# Designing a nanobody against a rhodanese-related sulfurtransferase

The target is a rhodanese-related sulfurtransferase from Thermophagus xiamenensis.

Target sequence: MRNYLLLLFLIFPCLTLYAQGNLTAKQFSLFMDTCKNVVVIDVRNKEEFLEERIPGAISCENKDALFQVTDTIDKQQPILVYCNMGNRSKSALELLKNKGFKNIYQLKKGFVEWRRKGYPIVQN

Starting nanobody, numbered sequentially along the chain: QVQLQESGGGLVQAGGSLRLSCAASAAISSIDVVGWYRQAPGKERAAAAAATSDGLRLAADSVKGRFTISRDNAKNTVYLQMNSLKPEDTAVYYCAAEGLDSPRLEYWGQGTQVTVSS

Structure prediction before any mutation:
């Protein structure tokens, strides 16, 4: 009976972490402005990244690219991830969570919403 | 229009604590983003801490674990609790708040001086 109670506690904290890891465009921007040591990762394809992107973002269009970048990063380092609409970045967060990263967040509604609301972008 | 007024600055020895207060002229419950910024002599103004109305709280890497931002909606006040102060924390500290129709921090206080002596 005591072992079942320990398992229940582990389940509840995981659900809370998912809710807190989903940033609006405003919160994503505030995070970047407040925490200059944050790593921003674009998980869209390379062509989308090259056309326009969030300032300072690093292109990681697939899992191998993502791990090449993040394997050199401290597990406590804040990592912000985005895609176009927020769906693909959920998969990237799960991959990074499984690698032991503690401080990971995604952009709710993705780059489309970021651009639409007039937050800063960089173009090539 | 929101007016912000900081208080609680002063001279403190290294390792000490200060609590800064920022009184707002409008209900802060209607303002999503509030923050504390600081400017040391010869440096650009930089974020120290920020908070959103839905509970996100951020601190710059240089003050993480030492500074805590909070808001008291009933008193219409934003606070910065500063612990374990270091000489490099010496700066003018500004309270800032988001504009109603702007994605930018539009309202700024006059600043309060914090001086940390060794």

All structures and changes in binding described here are computed predictions, not measurements.

## The loops around the target's Gln27 and Leu30

Does predicted binding go up, go down or stay flat with the binder substitutions alanine 50 to serine and aspartate 54 to lysine? Down, sharply. In the starting design, our first baseline, Ala50 rests against the target's Leu30 and Asp54 hydrogen-bonds to its Gln27. The variant has no reliable pose. A hydroxyl beside leucine may be unwelcome, and lysine's side chain cannot accept a hydrogen bond as aspartate's can.

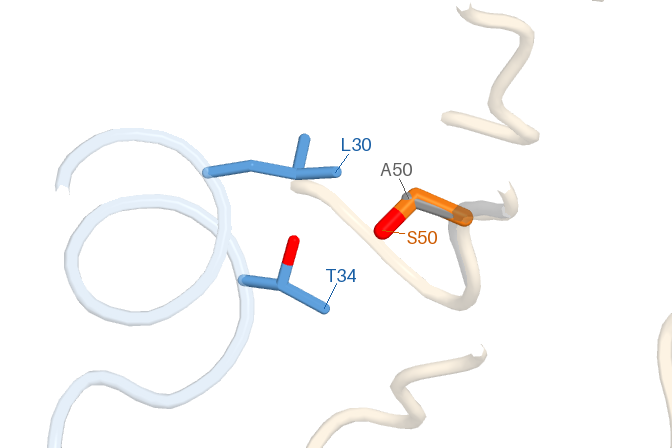
Alanine 50 to serine, overlaid on the baseline pose, with the old side chain gray, the new one orange and the target's Leu30 and Thr34 blue. Throughout, dashed lines are the polar contacts of just the one model drawn; a bond that most other predictions lack is treated as absent in the text.

Do valine 33 to aspartate and proline 103 to lysine help or harm predicted binding? They harm it greatly. The baseline's Val33 lies against the target's Lys26 and Leu30, and Pro103 against its Tyr119. With both positions charged, no convincing complex emerges, perhaps because burying a charge means stripping away its water.

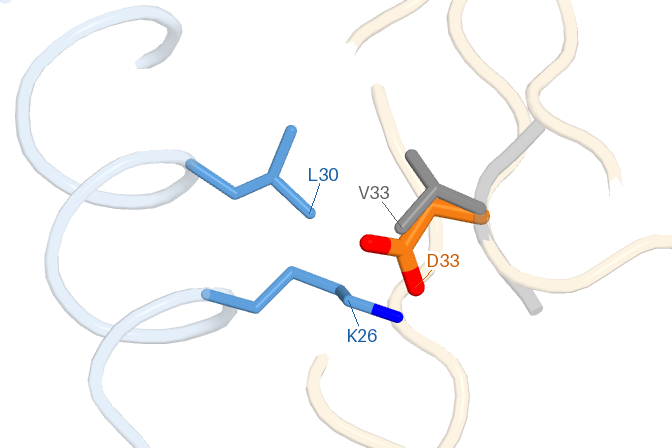
Valine 33 to aspartate, overlaid on the baseline pose beside the target's Lys26 and Leu30.

Would threonine 52 to tyrosine and arginine 104 to glycine make the complex more or less stable? Much less stable, by prediction. The binder's Thr52 only grazes the target's Gln27 and Leu30, and Arg104 has no lasting contact. The variant cannot be placed with confidence, and such sparse contacts do not explain why, although tyrosine may be too bulky.

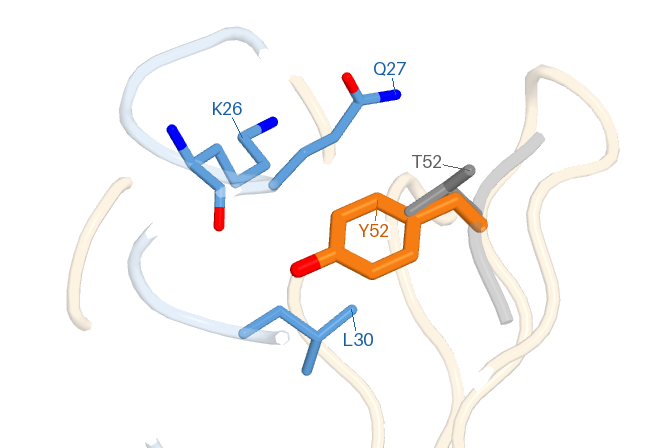
Threonine 52 to tyrosine, overlaid on the baseline pose near the target's Lys26, Gln27 and Leu30.

Do leucine 56 to phenylalanine and leucine 58 to valine give the target a stronger partner? Yes, a stronger partner is predicted. Where Leu56 meets only the target's Gln27, Phe56 also reaches its Leu23 and Leu30. Val58 keeps the target's Phe31 and Thr34 but gives up Leu30. The broad ring plausibly covers more nonpolar surface, though either substitution could supply the gain. Both enter the baseline.

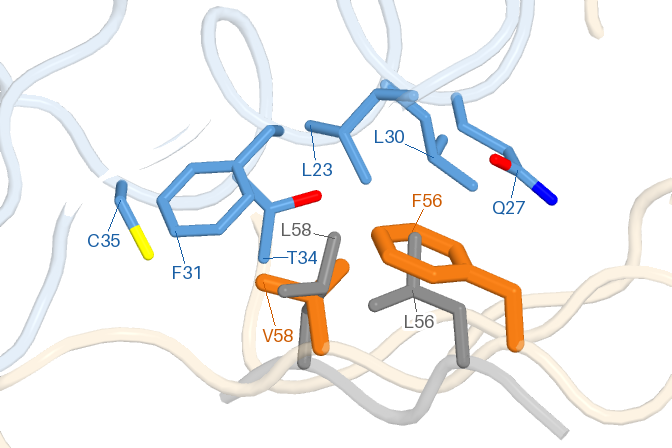
Leucine 56 to phenylalanine and leucine 58 to valine, with the target's Leu23, Gln27, Leu30, Phe31 and Thr34.

## CDR3 and the target's Lys26

Is binding worse or better with serine 102 to leucine and glutamate 106 to aspartate? Neither; it is predicted to stay about the same. These binder positions make no steady target contact before or after, which may explain their tolerance. The binder's Pro103 regains its contact with the target's Tyr119, but the baseline stays.

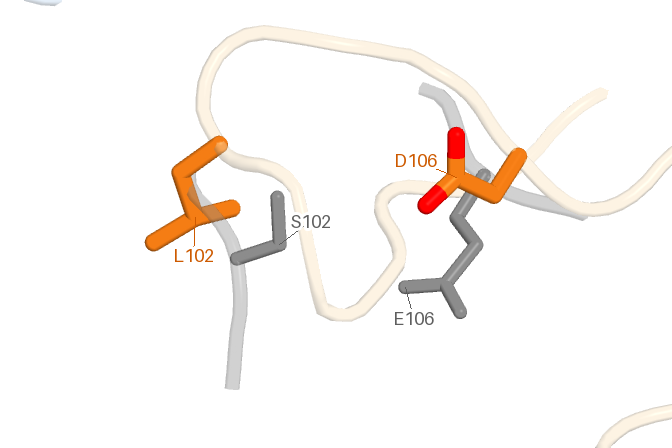
Serine 102 to leucine and glutamate 106 to aspartate, with no target residue near enough to draw.

Is the variant with aspartate 32 to glutamate and glutamate 98 to aspartate a better binder than the baseline? No, they are predicted to be on par. Both original acids form salt bridges with the target's Lys26; Asp98 keeps its bridge, while Glu32 merely touches the lysine. Gains elsewhere, including a hydrogen bond from the binder's Tyr37 to the target's Asp33, may offset this and lost contacts with the target's Leu30 and Asn37. Neither substitution is kept.

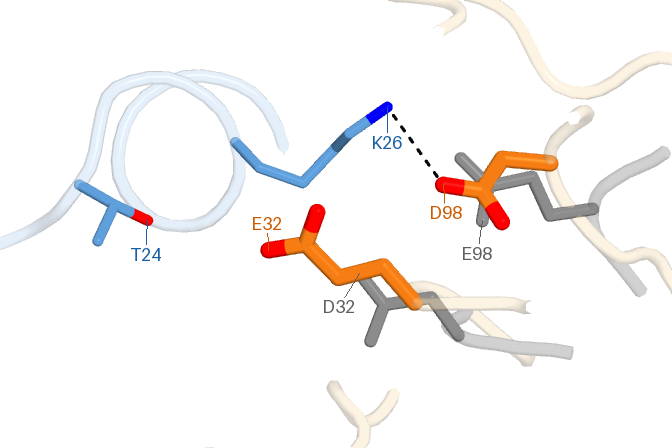
Aspartate 32 to glutamate and glutamate 98 to aspartate, with the target's Thr24 and Lys26.

## Along the target helix from Lys26 to Thr34

Is predicted binding up, down or flat with phenylalanine 56 to leucine and glutamate 98 to threonine? Far down. The variant gives up the ring that spans the target's Leu23, Gln27 and Leu30, along with a charge that pairs with its Lys26, and finds no dependable pose. Either loss could matter.

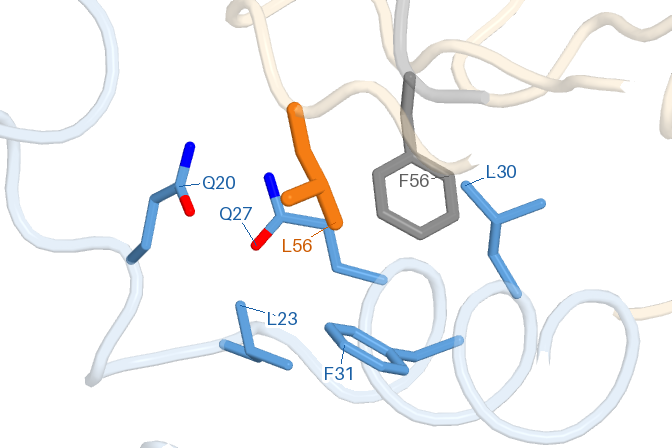
Phenylalanine 56 to leucine, with the target's Leu23, Gln27, Leu30 and Phe31.

Do phenylalanine 56 to tyrosine and valine 58 to proline help or harm? They severely harm predicted binding, leaving the binder's placement uncertain. Tyrosine adds a hydroxyl near the target's nonpolar Leu23 and Leu30. Proline lacks a backbone hydrogen-bond donor and may distort the strand that carries Val58 against the target's Phe31 and Thr34.

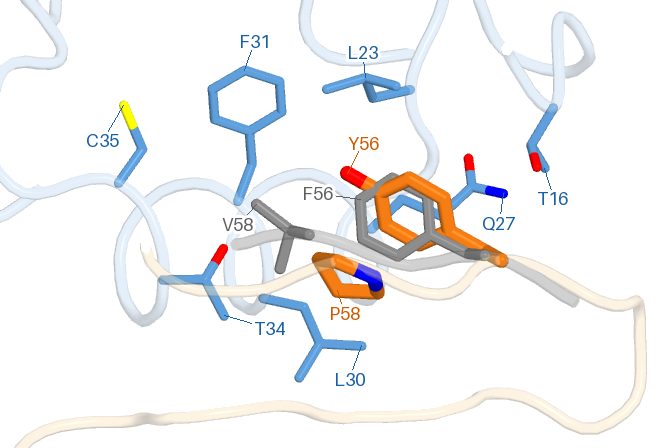
Phenylalanine 56 to tyrosine and valine 58 to proline, with the target's Leu23, Gln27, Leu30, Phe31 and Thr34.

Would the complex be more or less stable with valine 33 to aspartate and phenylalanine 56 to isoleucine? It is expected to be far less stable, and no trustworthy pose appears. Aspartate again replaces a nonpolar contact with the target's Lys26 and Leu30, suggesting that a nearby lysine is not enough to make an acid welcome. Branched isoleucine may also cover the helix less well than a flat ring.

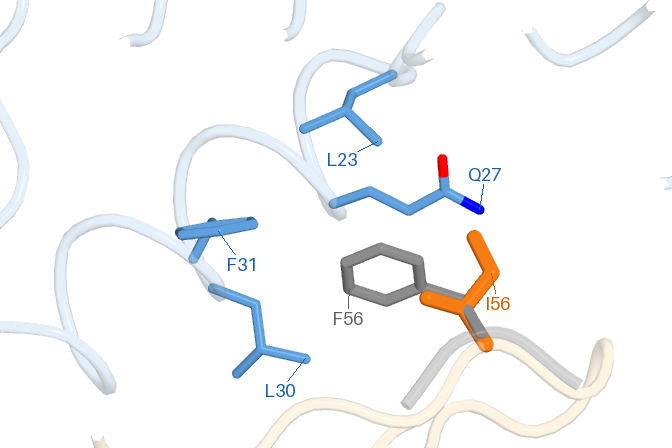
Phenylalanine 56 to isoleucine, overlaid on the baseline pose at the target's Leu23, Gln27, Leu30 and Phe31.

Does the target get a stronger partner from alanine 59 to glycine and glutamate 98 to aspartate? No, a weaker one is predicted. Gly59, like alanine, only brushes the target's Thr34 and Cys35, and Asp98 retains the bridge to its Lys26. Elsewhere the binder gains contact with the target's Tyr119 and loses it with Asn37. These changes explain little, though glycine could loosen the backbone.

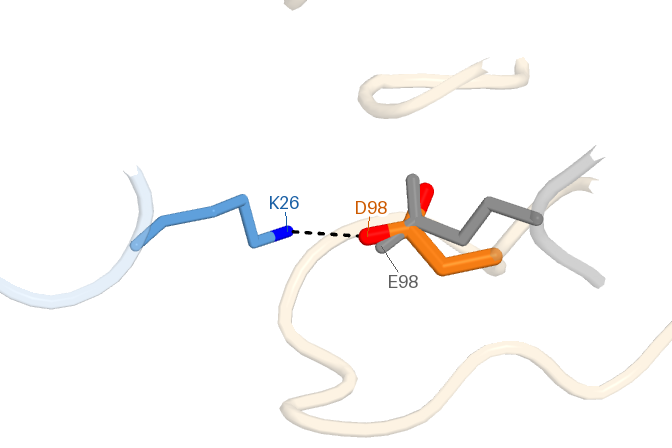
Glutamate 98 to aspartate, with the target's Lys26.

Is predicted binding worse or better with threonine 52 to tyrosine and valine 58 to proline? Much worse, with no well-defined complex. Each substitution has already appeared in a poor variant. Crowding near the target's Gln27 and a distorted strand beside its Phe31 remain plausible, but neither substitution is tested alone.

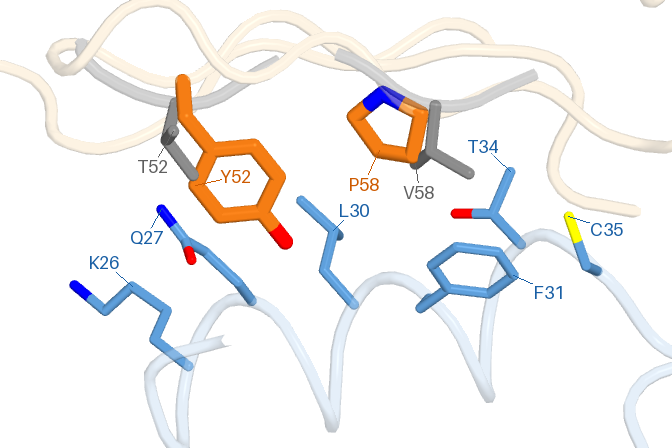
Threonine 52 to tyrosine and valine 58 to proline, overlaid on the baseline pose along the target's Lys26, Gln27, Leu30, Phe31 and Thr34.

Do alanine 50 to leucine and glutamate 98 to tryptophan make a better binder? No, a far poorer one in the prediction. Leu50 still meets the target's Leu30, but Trp98 only skims that residue and cannot form the salt bridge to its Lys26. The pose shifts, and the binder's Phe56 also leaves the target's Leu30. Lost charge and added bulk may both contribute.

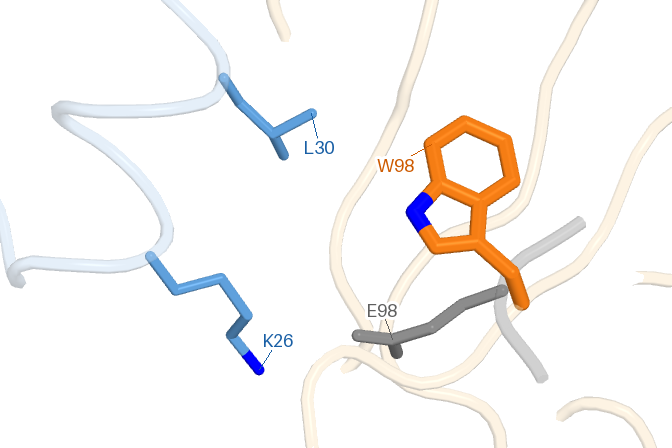
Glutamate 98 to tryptophan, with the target's Lys26 and Leu30.

Do valine 33 to alanine and leucine 100 to arginine send predicted binding up or down, or leave it flat? Up. Ala33 keeps the target's Lys26 but releases Leu30, while binder position 100 has no steady contact either way. The binder's Thr52 now leans on the target's Lys26 and hydrogen-bonds to its Gln27, and Tyr37 bonds to the target's Asp33, although packing against its Asn37 is lost. A smaller residue 33 may let its neighbours settle closer, but arginine's share is unknown. Both substitutions join the baseline.

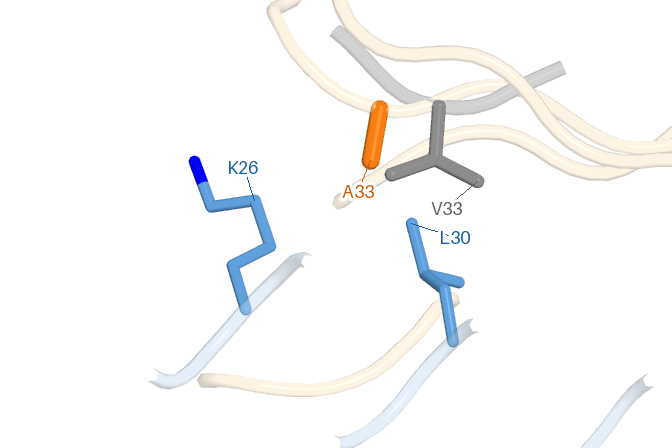
Valine 33 to alanine, with the target's Lys26 and Leu30.

## The CDR2 face and the target's Tyr119 loop

Do phenylalanine 56 to glutamine and alanine 59 to leucine help or harm? The predicted harm is large, and the variant's pose is unresolved. In this baseline, Phe56 covers the target's Leu23, Gln27, Leu30 and Phe31, a mostly nonpolar patch that probably suits glutamine poorly. Leucine may also crowd the target's Thr34 and Cys35, which Ala59 only just reaches.

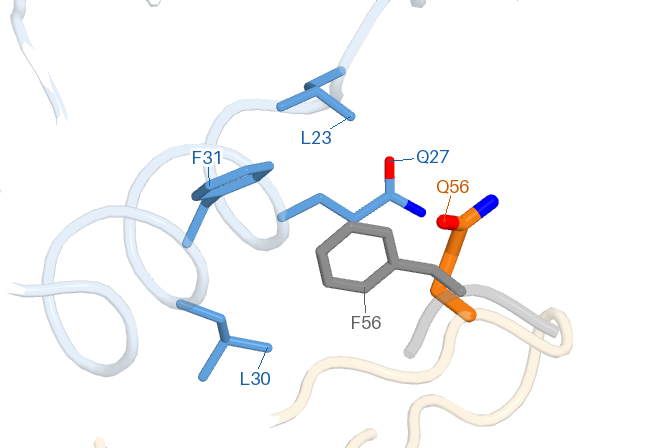
Phenylalanine 56 to glutamine, overlaid on the baseline pose at the target's Leu23, Gln27, Leu30 and Phe31.

With threonine 52 to arginine and phenylalanine 56 to tryptophan, is the complex more or less stable? Far less stable as modelled, with no reliable arrangement. The binder's Thr52 and Phe56 both contact the target's Gln27, so enlarging them may overfill that space and sacrifice threonine's hydrogen bond. Arginine also brings positive charge near the target's Lys26.

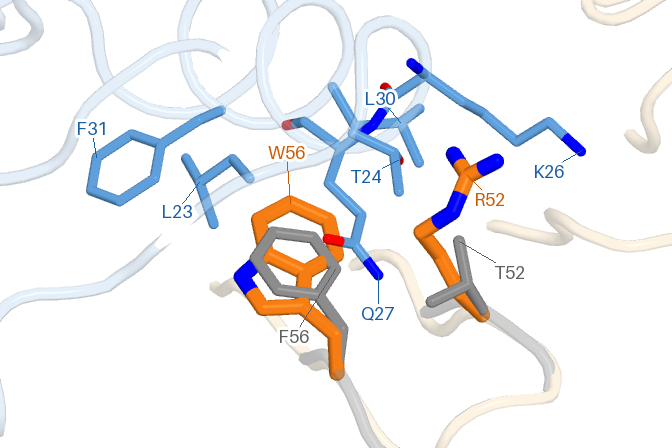
Threonine 52 to arginine and phenylalanine 56 to tryptophan, overlaid on the baseline pose near the target's Leu23, Lys26, Gln27, Leu30 and Phe31.

Do alanine 50 to valine and proline 103 to threonine offer the target a stronger partner? Yes, according to the prediction. Val50 keeps the contact with the target's Leu30, and Thr103 the one with its Tyr119. Elsewhere, the binder's Thr52, Phe56 and Asp61 lose contacts with the target's Lys26, Leu30 and Asn37, respectively. Valine may fill its space more snugly, but the contacts do not account for the gain. Both substitutions are carried forward.

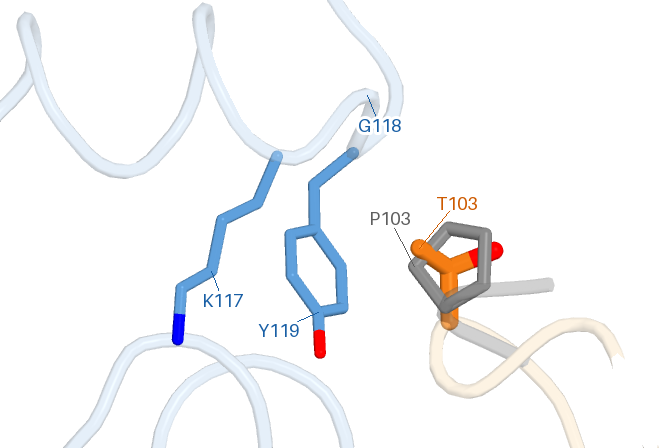
Proline 103 to threonine, with the target's Lys117, Gly118 and Tyr119.

Is binding worse or better with threonine 52 to valine and aspartate 54 to glutamate? It is predicted to be much worse, and no credible pose remains. Both original side chains hydrogen-bond to the target's Gln27. Valine has threonine's shape without its hydroxyl, and glutamate has aspartate's charge on a longer arm, so precise hydrogen bonding appears to matter here.

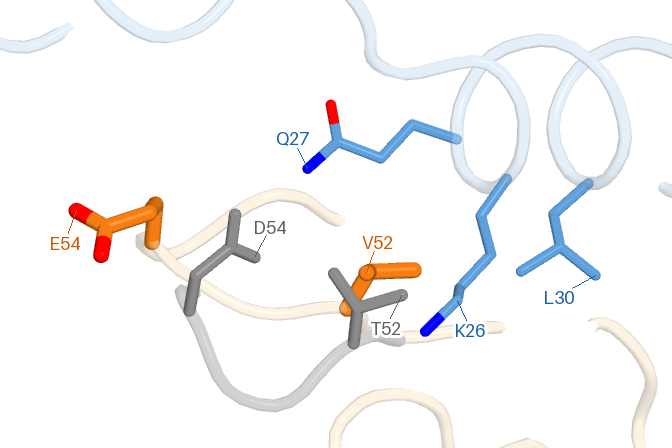
Threonine 52 to valine and aspartate 54 to glutamate, with the target's Lys26, Gln27 and Leu30.

## The whole interface

The best design carries valine 33 to alanine, alanine 50 to valine, leucine 56 to phenylalanine, leucine 58 to valine, leucine 100 to arginine and proline 103 to threonine. Its interface is confidently modelled, and its predicted binding is far better than the starting design's.

Final sequence: QVQLQESGGGLVQAGGSLRLSCAASAAISSIDAVGWYRQAPGKERAAAAVATSDGFRVAADSVKGRFTISRDNAKNTVYLQMNSLKPEDTAVYYCAAEGRDSTRLEYWGQGTQVTVSS

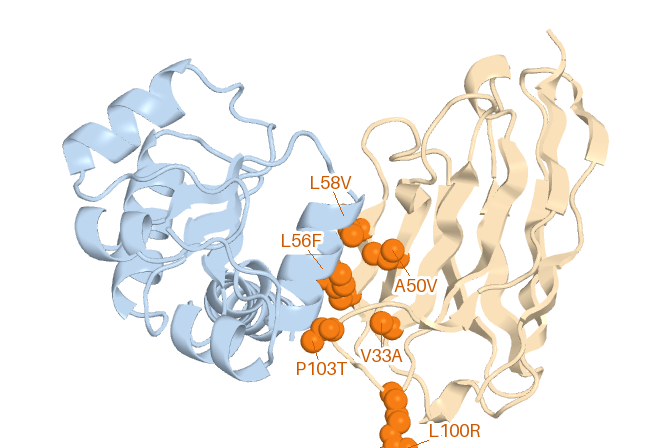
The final complex, with the target pale blue, the binder pale orange and side chains that differ from the start as orange spheres.

The predictions favor a binder that covers the target's Leu23, Leu30, Phe31 and Thr34 with well-sized nonpolar side chains: phenylalanine at 56, valines at 50 and 58, and alanine at 47. Around this patch they favor the acids Asp32 and Glu98 for the target's Lys26, and the short hydrogen-bonding Thr52 and Asp54 for its Gln27. A small, uncharged residue suits binder position 33, while Tyr37 bonds to the target's Asp33 and Thr103 rests on its Tyr119.

Because the substitutions come in pairs, preferences at single positions remain inferences. Within that limit, the predictions argue against aspartate at binder position 33, bulk at 52, proline at 58, replacing Phe56, removing the acid at 98 and disturbing the hydrogen bonds to the target's Gln27.